The starting design is a 63-residue minibinder, with two helices and a short C-terminal strand, set against a DUF4174 domain-containing protein from Ahrensiaceae.

Target: MKGMKHVVSAFLAALLMATVPSGPAVAADPLADLQWKNRILLMFAKSRSDASLDKQVDVLREVRPELRERDLIVLRTAGNEETRAAIGYTSLNNGAARQLRQRFKPESSRLTIILVGKDGQEKQRWNRVVEPEEIFKIIDAMPMRQQEAGESETDS

Starting design: MPDDPPTPEEREALSRAAEEAGEPLTPQEREAVRLLVRSAAADREANGETPEQAPGYLDIYIL

Folding the sequences together gives this model.
């Protein structure tokens, strides 16, 4: 198969995709086991003292039942790279936080809020405090969310 | 994931998440915390790190 070796990388990306399911990056994804169970709101903050992070947390606390109704888990990663040199990051879950930052690549200068659907894919991101109603509007438009409501009314 | 007793790392993460929330976690929230801890621990093992070098949980904020 003389030409197969050189062509495989270019034209058979679909075959490579079929053979790549064993990639280490997927196995190391901290969110992988939440797929099909939870929606996730990721909050990436510049530091633990970020005033925008505190405000985002405060507004979300006011709507906790609505978060739970939508299976929305809120995760916070704080203590970004700038504070690492001065203090140490033992309380920051370095492994998981590192992987999330590598995958989602939030801006380092601003609060970044990312909505991840139950399918494990990013649906929206903001670089500001976001009102919960904006988040709920996006979730409630998702086909899977509408199916959940239909199942409650029609299925057992 | 089996419903075995939580590991020491999972127990610590569950305790921190409940304190941050200010109320008991739901069973679904507890499962999410345990899964996140397990995923972080798997990454640590894949990188040849010990628990002291990379704790097996992230800063989880359950509301």
């Amino acid at each position: 198969m003389k030409g197969m070796k050189h062509v495989v990388s270019a034209f058979l990306a679909a075959l490579l995709m079929a053979t790549v399911p064993s990639g280490p990056a997927v196995a190391a994804d901290p969110l992988a086991d939440l797929q099909w169970k939870n929606r996730i709101l990721l909050m990436f903050a510049k530091s633990r003292s970020d005033a925008s992070l505190d405000k985002q947390v405060d507004v979300l606390r006011e709507v906790r039942p609505e978060l739970r109704e939508r299976d929305l888990i809120v995760l916070r990663t704080a203590g970004n790279e700038e504070t690492r040199a001065a203090i140490g990051y033992t309380s920051l879950n370095n492994g998981a936080a590192r992987q999330l930052r590598q995958r989602f690549k939030p801006e380092s200068s601003r609060l970044t809020i990312i909505l991840v659907g139950k399918d494990g894919q990013e649906k929206q991101r903001w670089n500001r405090v976001v009102e919960p109603e904006e988040i709920f509007k996006i979730i409630d438009a998702m086909p899977m969310r509408q199916q959940e409501a239909g199942e409650s009314e029609t299925d057992s | 994931m089996p419903d075995d007793p939580p590991t020491p790392e999972e127990r610590e993460a569950l305790s921190r998440a409940a304190e941050e929330a200010g109320e008991p976690l739901t069973p679904q929230e507890r499962e999410a915390v345990r899964l996140l801890v397990r995923s972080a621990a798997a990454d640590r093992e894949a990188n040849g790190e010990t628990p002291e070098q990379a704790p097996g949980y992230l800063d989880i904020y359950i509301l």

The binder's strand pairs with the target's strand at R76, placing side chains on I73, V74 and L75. Its second helix rests leucines on the target's D33, L34 and L75, while nearby glutamates form salt bridges with the target's K37, R61, R64 and R68. Every structure and outcome here is computed, and nothing comes from a binding measurement. Each step edits the incumbent, the best design so far, and is compared with it.

The first step is L63I, at the binder's last residue, which lies against the target's L60, L67 and V74. The ranking is essentially unchanged, and leucine stays. Isoleucine keeps those contacts and adds the target's R61, so either branched hydrocarbon seems to serve.

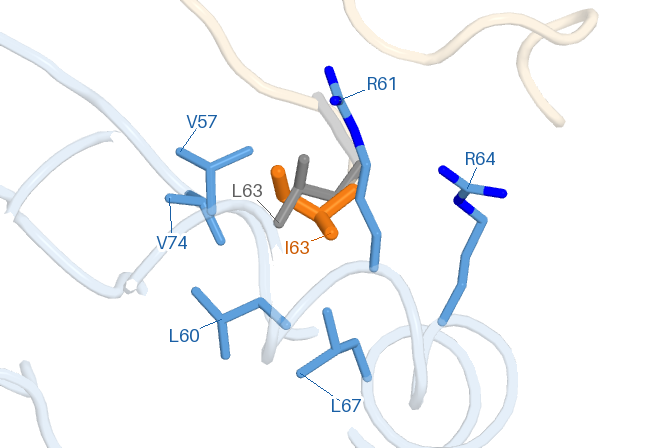
L63I near the target's L60, R61, L67 and V74, with the old side chain gray, the new one orange and target residues blue. The close-ups each come from a single predicted structure, whose polar contacts are dashed; the discussion ignores those that don't recur across predictions.

Next comes A54H/I60G. The binder's loop residue A54 grazes the target's G95, and its strand residue I60 packs against L75. The pair ranks lower and is dropped. No reliable binding pose emerges. Glycine removes a hydrophobic side chain and makes a strand more flexible, a plausible cause, though the histidine may contribute.

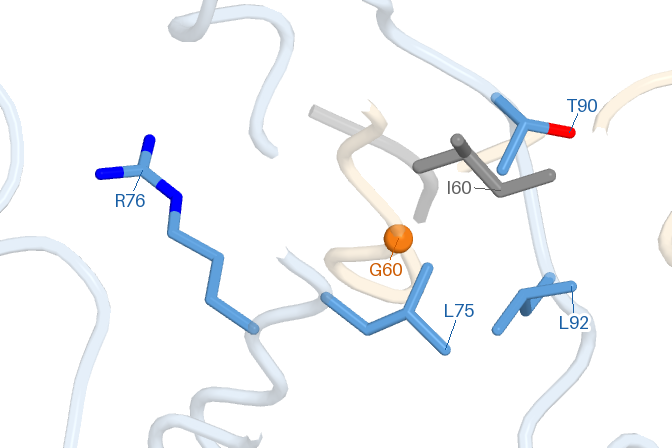
I60G with the target's L75, R76, T90 and L92.

In E49W/Y61F, the loop glutamate hardly reaches the target's R98, while the strand tyrosine sits on V57 and R76 and hydrogen-bonds to R61. The predicted effect is positive, and this becomes the incumbent. W49 lies on the target's G95. F61 gives up the hydroxyl's bond but adds packing on the target's V74 and Y89 and a backbone bond to V74. Better burial and strand pairing may explain the gain, although the edits are not tested apart.

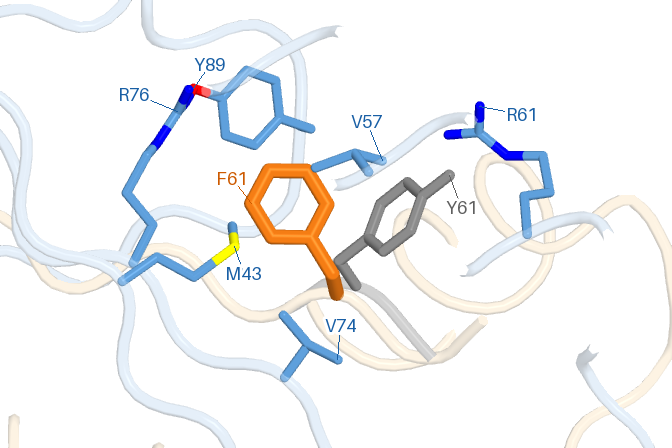
Y61F among the target's M43, V57, R61, V74, R76 and Y89.

The following step is A32S/Y57H/I62L. A32, in the second helix, and I62, in the strand, both touch the target's I73; the strand's Y57 contacts R48, A78, E82, I87 and N93. The combination outperforms the incumbent in silico and replaces it. S32 hydrogen-bonds to the target's N38, and L62 remains on I73. H57 bonds to the target's T77, N93 and the backbone of E81 and E82. These polar partners could suit serine and histidine, but the credit belongs to the set.

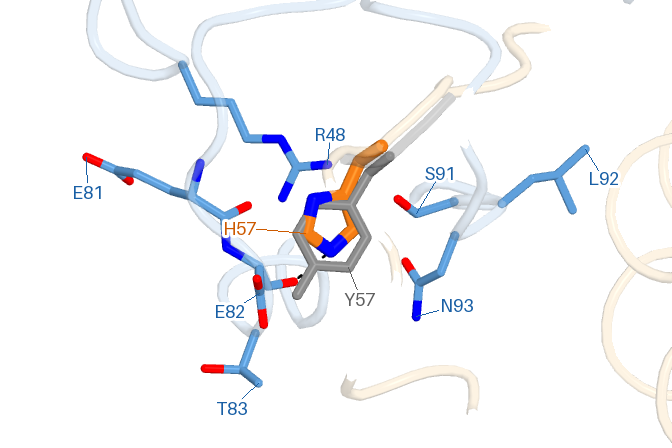
Y57H near the target's R48, E81, E82, T83 and N93.

E20N changes a first-helix glutamate that forms a salt bridge with the target's R61 and leans on Y89. It ranks higher and is carried forward. Asparagine settles against the target's G88 and hydrogen-bonds to its backbone. A short, neutral amide can donate a hydrogen bond to exposed backbone, which here appears to be worth more than the salt bridge.

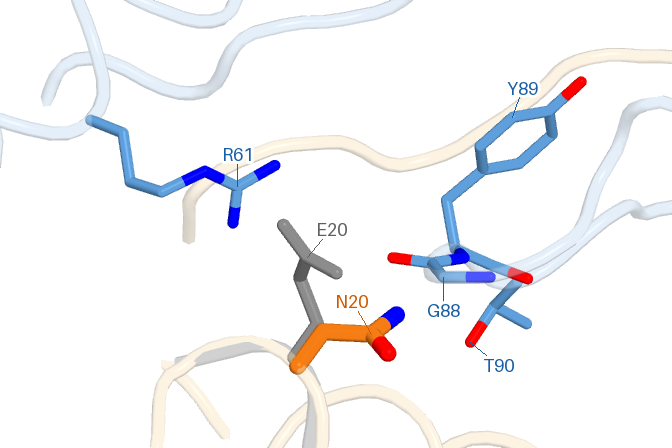
E20N beside the target's R61, G88, Y89 and T90.

H57Y/L58I alters neighbors in the strand. H57 now contacts the target's A78 and T83, while L58 packs on L75 and A96 and pairs its backbone with L92. The result is computed to be strongly unfavorable, so both edits are discarded. The new side chains still pack, with Y57 reaching the target's R48 and I58 reaching L100, but the backbone bonds to A78 and L92 disappear, as does N20's hold on G88. The extra packing probably cannot make up for poorer strand pairing.

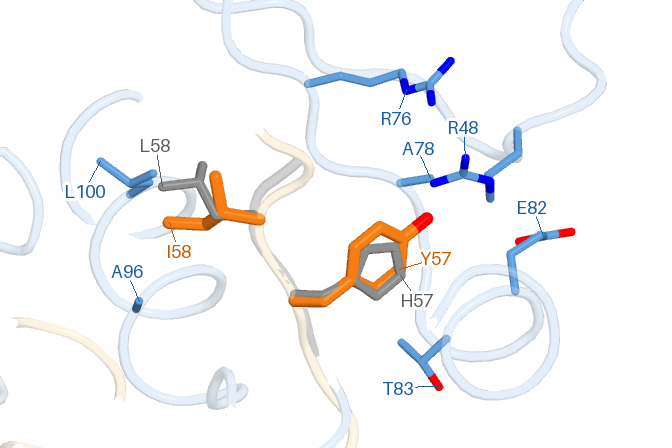
H57Y/L58I with the target's R48, R76, A78, T83, A96 and L100.

A13H/A40V enlarges an alanine in each helix. A13 brushes the target's T90, and A40 fits against L92 and N94. This variant ranks far lower and is set aside. Both new residues touch the target's L92, but position 40 loses N94, and the binder's D43 loses N94 and G95. Valine may hold the helix away from this surface, though the histidine could share the blame.

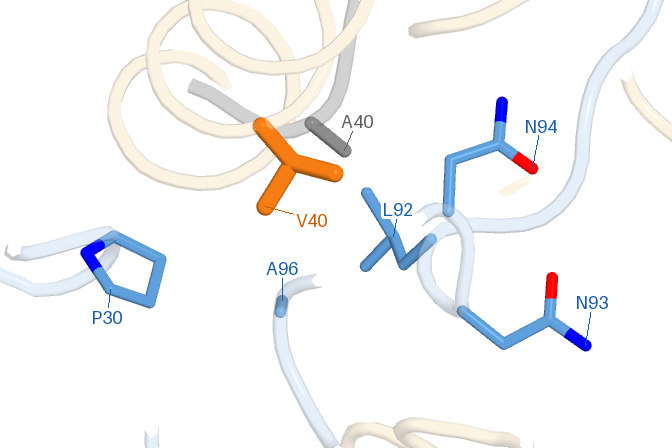
A40V near the target's P30, L92, N93, N94 and A96.

With R16E/Q28R, the first helix's R16 only skims the target's Y89 and T90, and the second helix's Q28 has no consistent partner. The predicted effect is neutral, and the incumbent stands. E16 remains peripheral. R28 forms a salt bridge with the target's D71 and bonds to the backbone of K37, but it also approaches the positively charged K118, which may cancel the benefit.

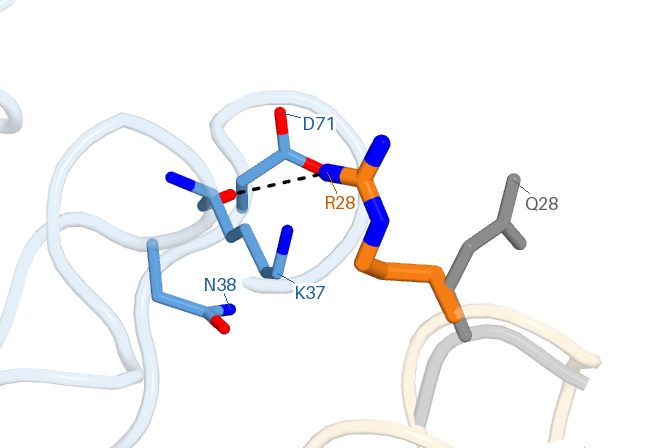
Q28R with the target's K37, N38 and D71.

Then comes A21F/Q28R/A41R. The first helix's A21 rests on the target's R64, while Q28 and A41, in the second helix, make no lasting contact. The trio underperforms in silico and is not kept. F21 spreads across the target's R64 and R68, R28 again finds D71, and R41 finds no partner. The binder's L63 loses a backbone bond to R64, but the contacts do not clearly explain the decline.

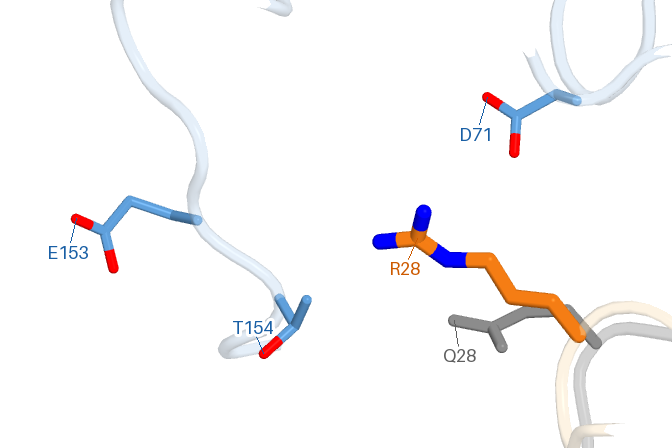
Q28R with the target's D71, E153 and T154.

L63Q returns to the terminal leucine, which in the incumbent's model now packs on the target's I73 and bonds through its backbone to R64. The predicted effect is strongly negative, and leucine is retained. Glutamine turns to the target's R61 and R64, while the binder's V37, L58 and F61 lose contact with L92, A96 and M43, respectively. Given the earlier tolerance of isoleucine, a hydrophobic side chain here probably helps seat the strand.

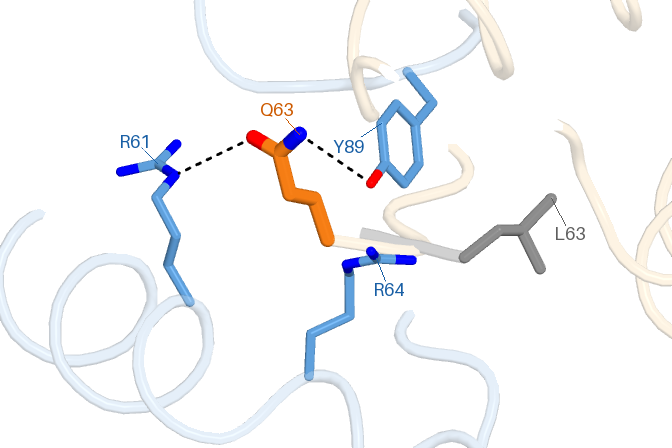
L63Q near the target's R61, R64 and Y89, with the old binder laid onto the new pose.

R16F/L58Q/L62M combines a marginal helix position with two in the strand. R16 skims the target's Y89 and T90, L58 lies on L75 and A96, and L62 now lies on L60, R61 and V74. The variant ranks much lower and is rejected. The prediction cannot place it with confidence. Putting a polar glutamine on the hydrophobic L75 patch is a likely problem, though it is not isolated.

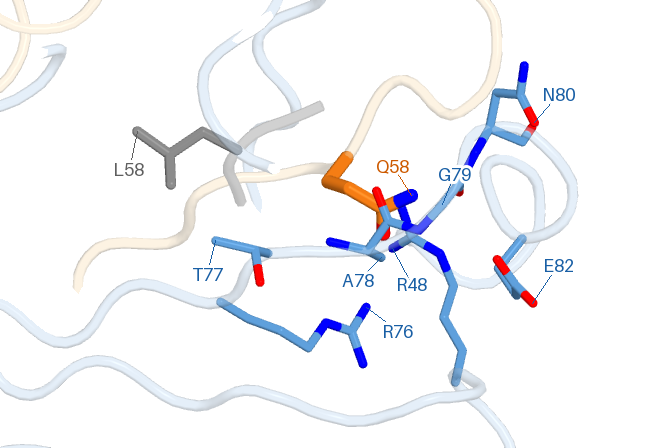
L58Q with the target's R48, R76, T77 and A78, the variant laid onto the earlier design's pose.

E29K/D43H replaces acids at opposite ends of the second helix. E29 forms a salt bridge with the target's R68; D43 touches N94 and hydrogen-bonds to G95 and Q99. The change is computed to be highly unfavorable and is abandoned. Again the pose is uncertain. Lysine would face a like charge at R68, and histidine may not reproduce the aspartate's bonds.

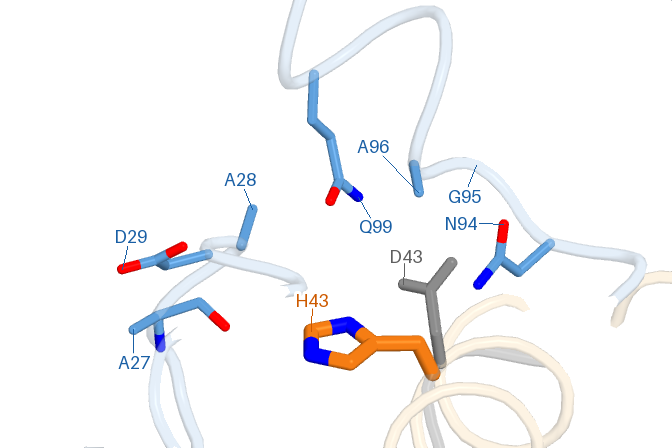
D43H near the target's N94, G95, A96 and Q99, the variant laid onto the earlier design's pose.

R16E/A17S edits adjacent first-helix residues, with R16 barely reaching the target's Y89 and T90 and A17 just brushing T90. It ranks higher and becomes the incumbent. S17 hydrogen-bonds to T90 through both side chain and backbone, and the binder's N20 gains contacts with Y89. E16 still makes little contact, so serine is the likelier contributor, although the charge reversal may help too.

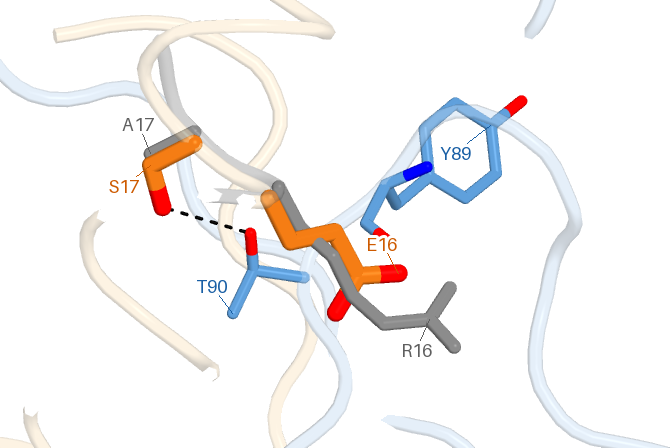
R16E/A17S beside the target's Y89 and T90.

S17H swaps that serine, with its bonds to the target's T90, for a larger polar residue. It underperforms badly in silico, so serine stays. Histidine packs on Y89 and T90 and keeps a side-chain bond to T90, but the backbone bond is lost, along with N20's contacts to Y89. The ring probably prevents the close approach that a small residue allows.

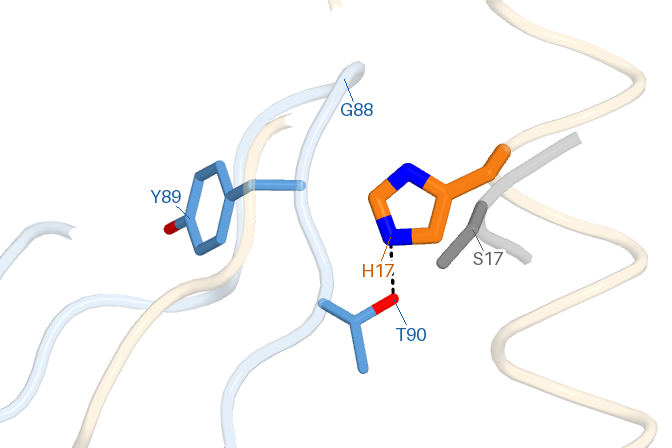
S17H beside the target's G88, Y89 and T90.

L62Y changes the strand leucine now nestled among the target's L60, L67 and V74, its backbone paired with V74. The predicted effect is sharply negative, and the edit is dropped. No dependable pose is found, which suggests that tyrosine is too large or too polar for this hydrophobic site.

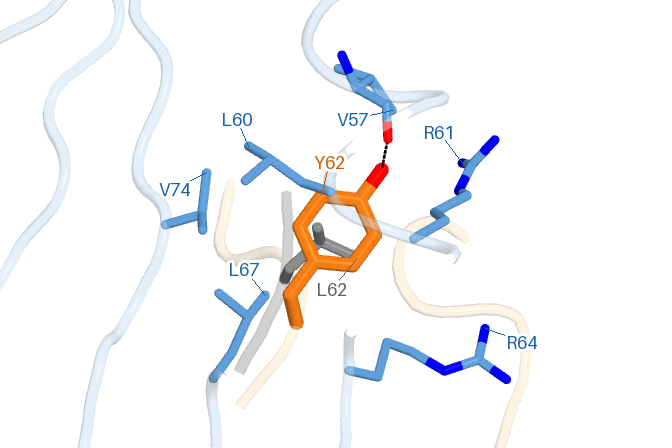
L62Y among the target's V57, L60, R61, R64, L67 and V74.

I60L/L62Y pairs the same substitution with an edit to the binder's I60, which packs on the target's L75, T90 and L92. This ranks far below the incumbent and is discarded. Y62 lies on the target's R64, away from the hydrophobic site and without the backbone bond to V74. The new leucine keeps L75 and the backbone bond to T90 but sheds the other packing. Tyrosine could account for the loss by itself, so the effect of I60L remains unclear.

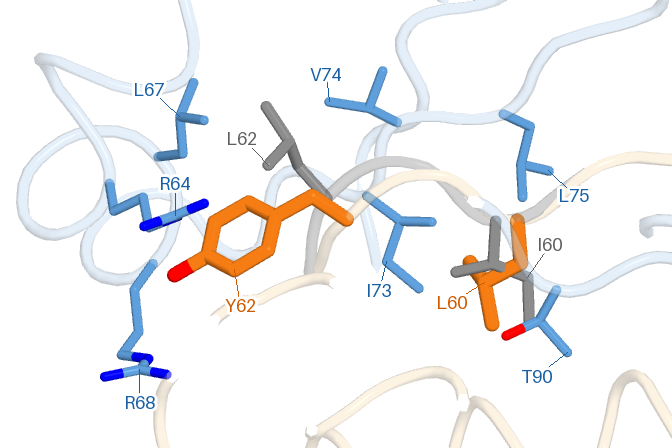
I60L/L62Y with the target's R64, L67, I73, V74, L75 and T90.

E23A/A54E involves two binder loops. E23 forms salt bridges with the target's R64 and R68, and A54 now sits against N93 and N94. The pair is computed to be very unfavorable and is not adopted. A23 makes no sustained contact, while E54 touches the target's N94 and R98 without forming a salt bridge. Losing the charge pairing at position 23 is a plausible cause, but crowding at 54 may also matter.

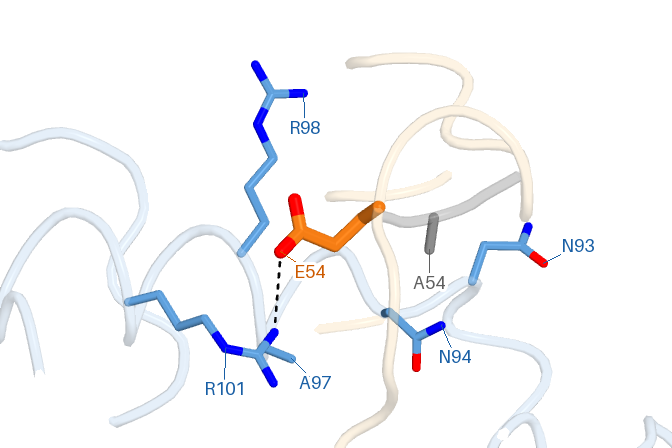
A54E near the target's N93, N94 and R98, with the old binder laid onto the new pose.

The best design overall carries R16E/A17S/E20N/A32S/E49W/Y57H/Y61F/I62L. It ranks far higher than the start, and its interface is predicted with confidence.

Final design: MPDDPPTPEEREALSESAENAGEPLTPQERESVRLLVRSAAADREANGWTPEQAPGHLDIFLL

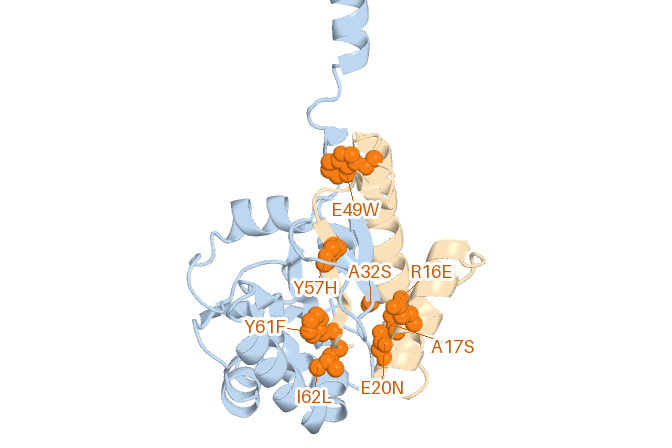
The final complex, with the target pale blue, the binder pale orange and side chains that differ from the start as orange spheres.

For this target, the predictions favor a binder strand whose backbone pairs with the target's V74 and R76 on one side and T90, L92 and N94 on the other. Hydrophobic side chains carry it: binder L58 and I60 over the target's L75, F61 against M43, L53, V57 and Y89, L62 among L60, L67 and V74, and L63 on I73.

Around that core, the models prefer compact polar residues, with serine at binder position 17 and asparagine at 20 bonding to the target's G88–T90 stretch. Acids at binder positions 23 and 29 complement the target's R64 and R68, while A40 and D43 fit near N94, although these were only changed alongside other residues.

The clearest things to avoid, by prediction, are histidine at 17, tyrosine at 62 and glutamine at 63. Combined edits also caution against removing the hydrophobic side chains at 58 and 60, or accepting extra side-chain packing at the cost of backbone hydrogen bonds.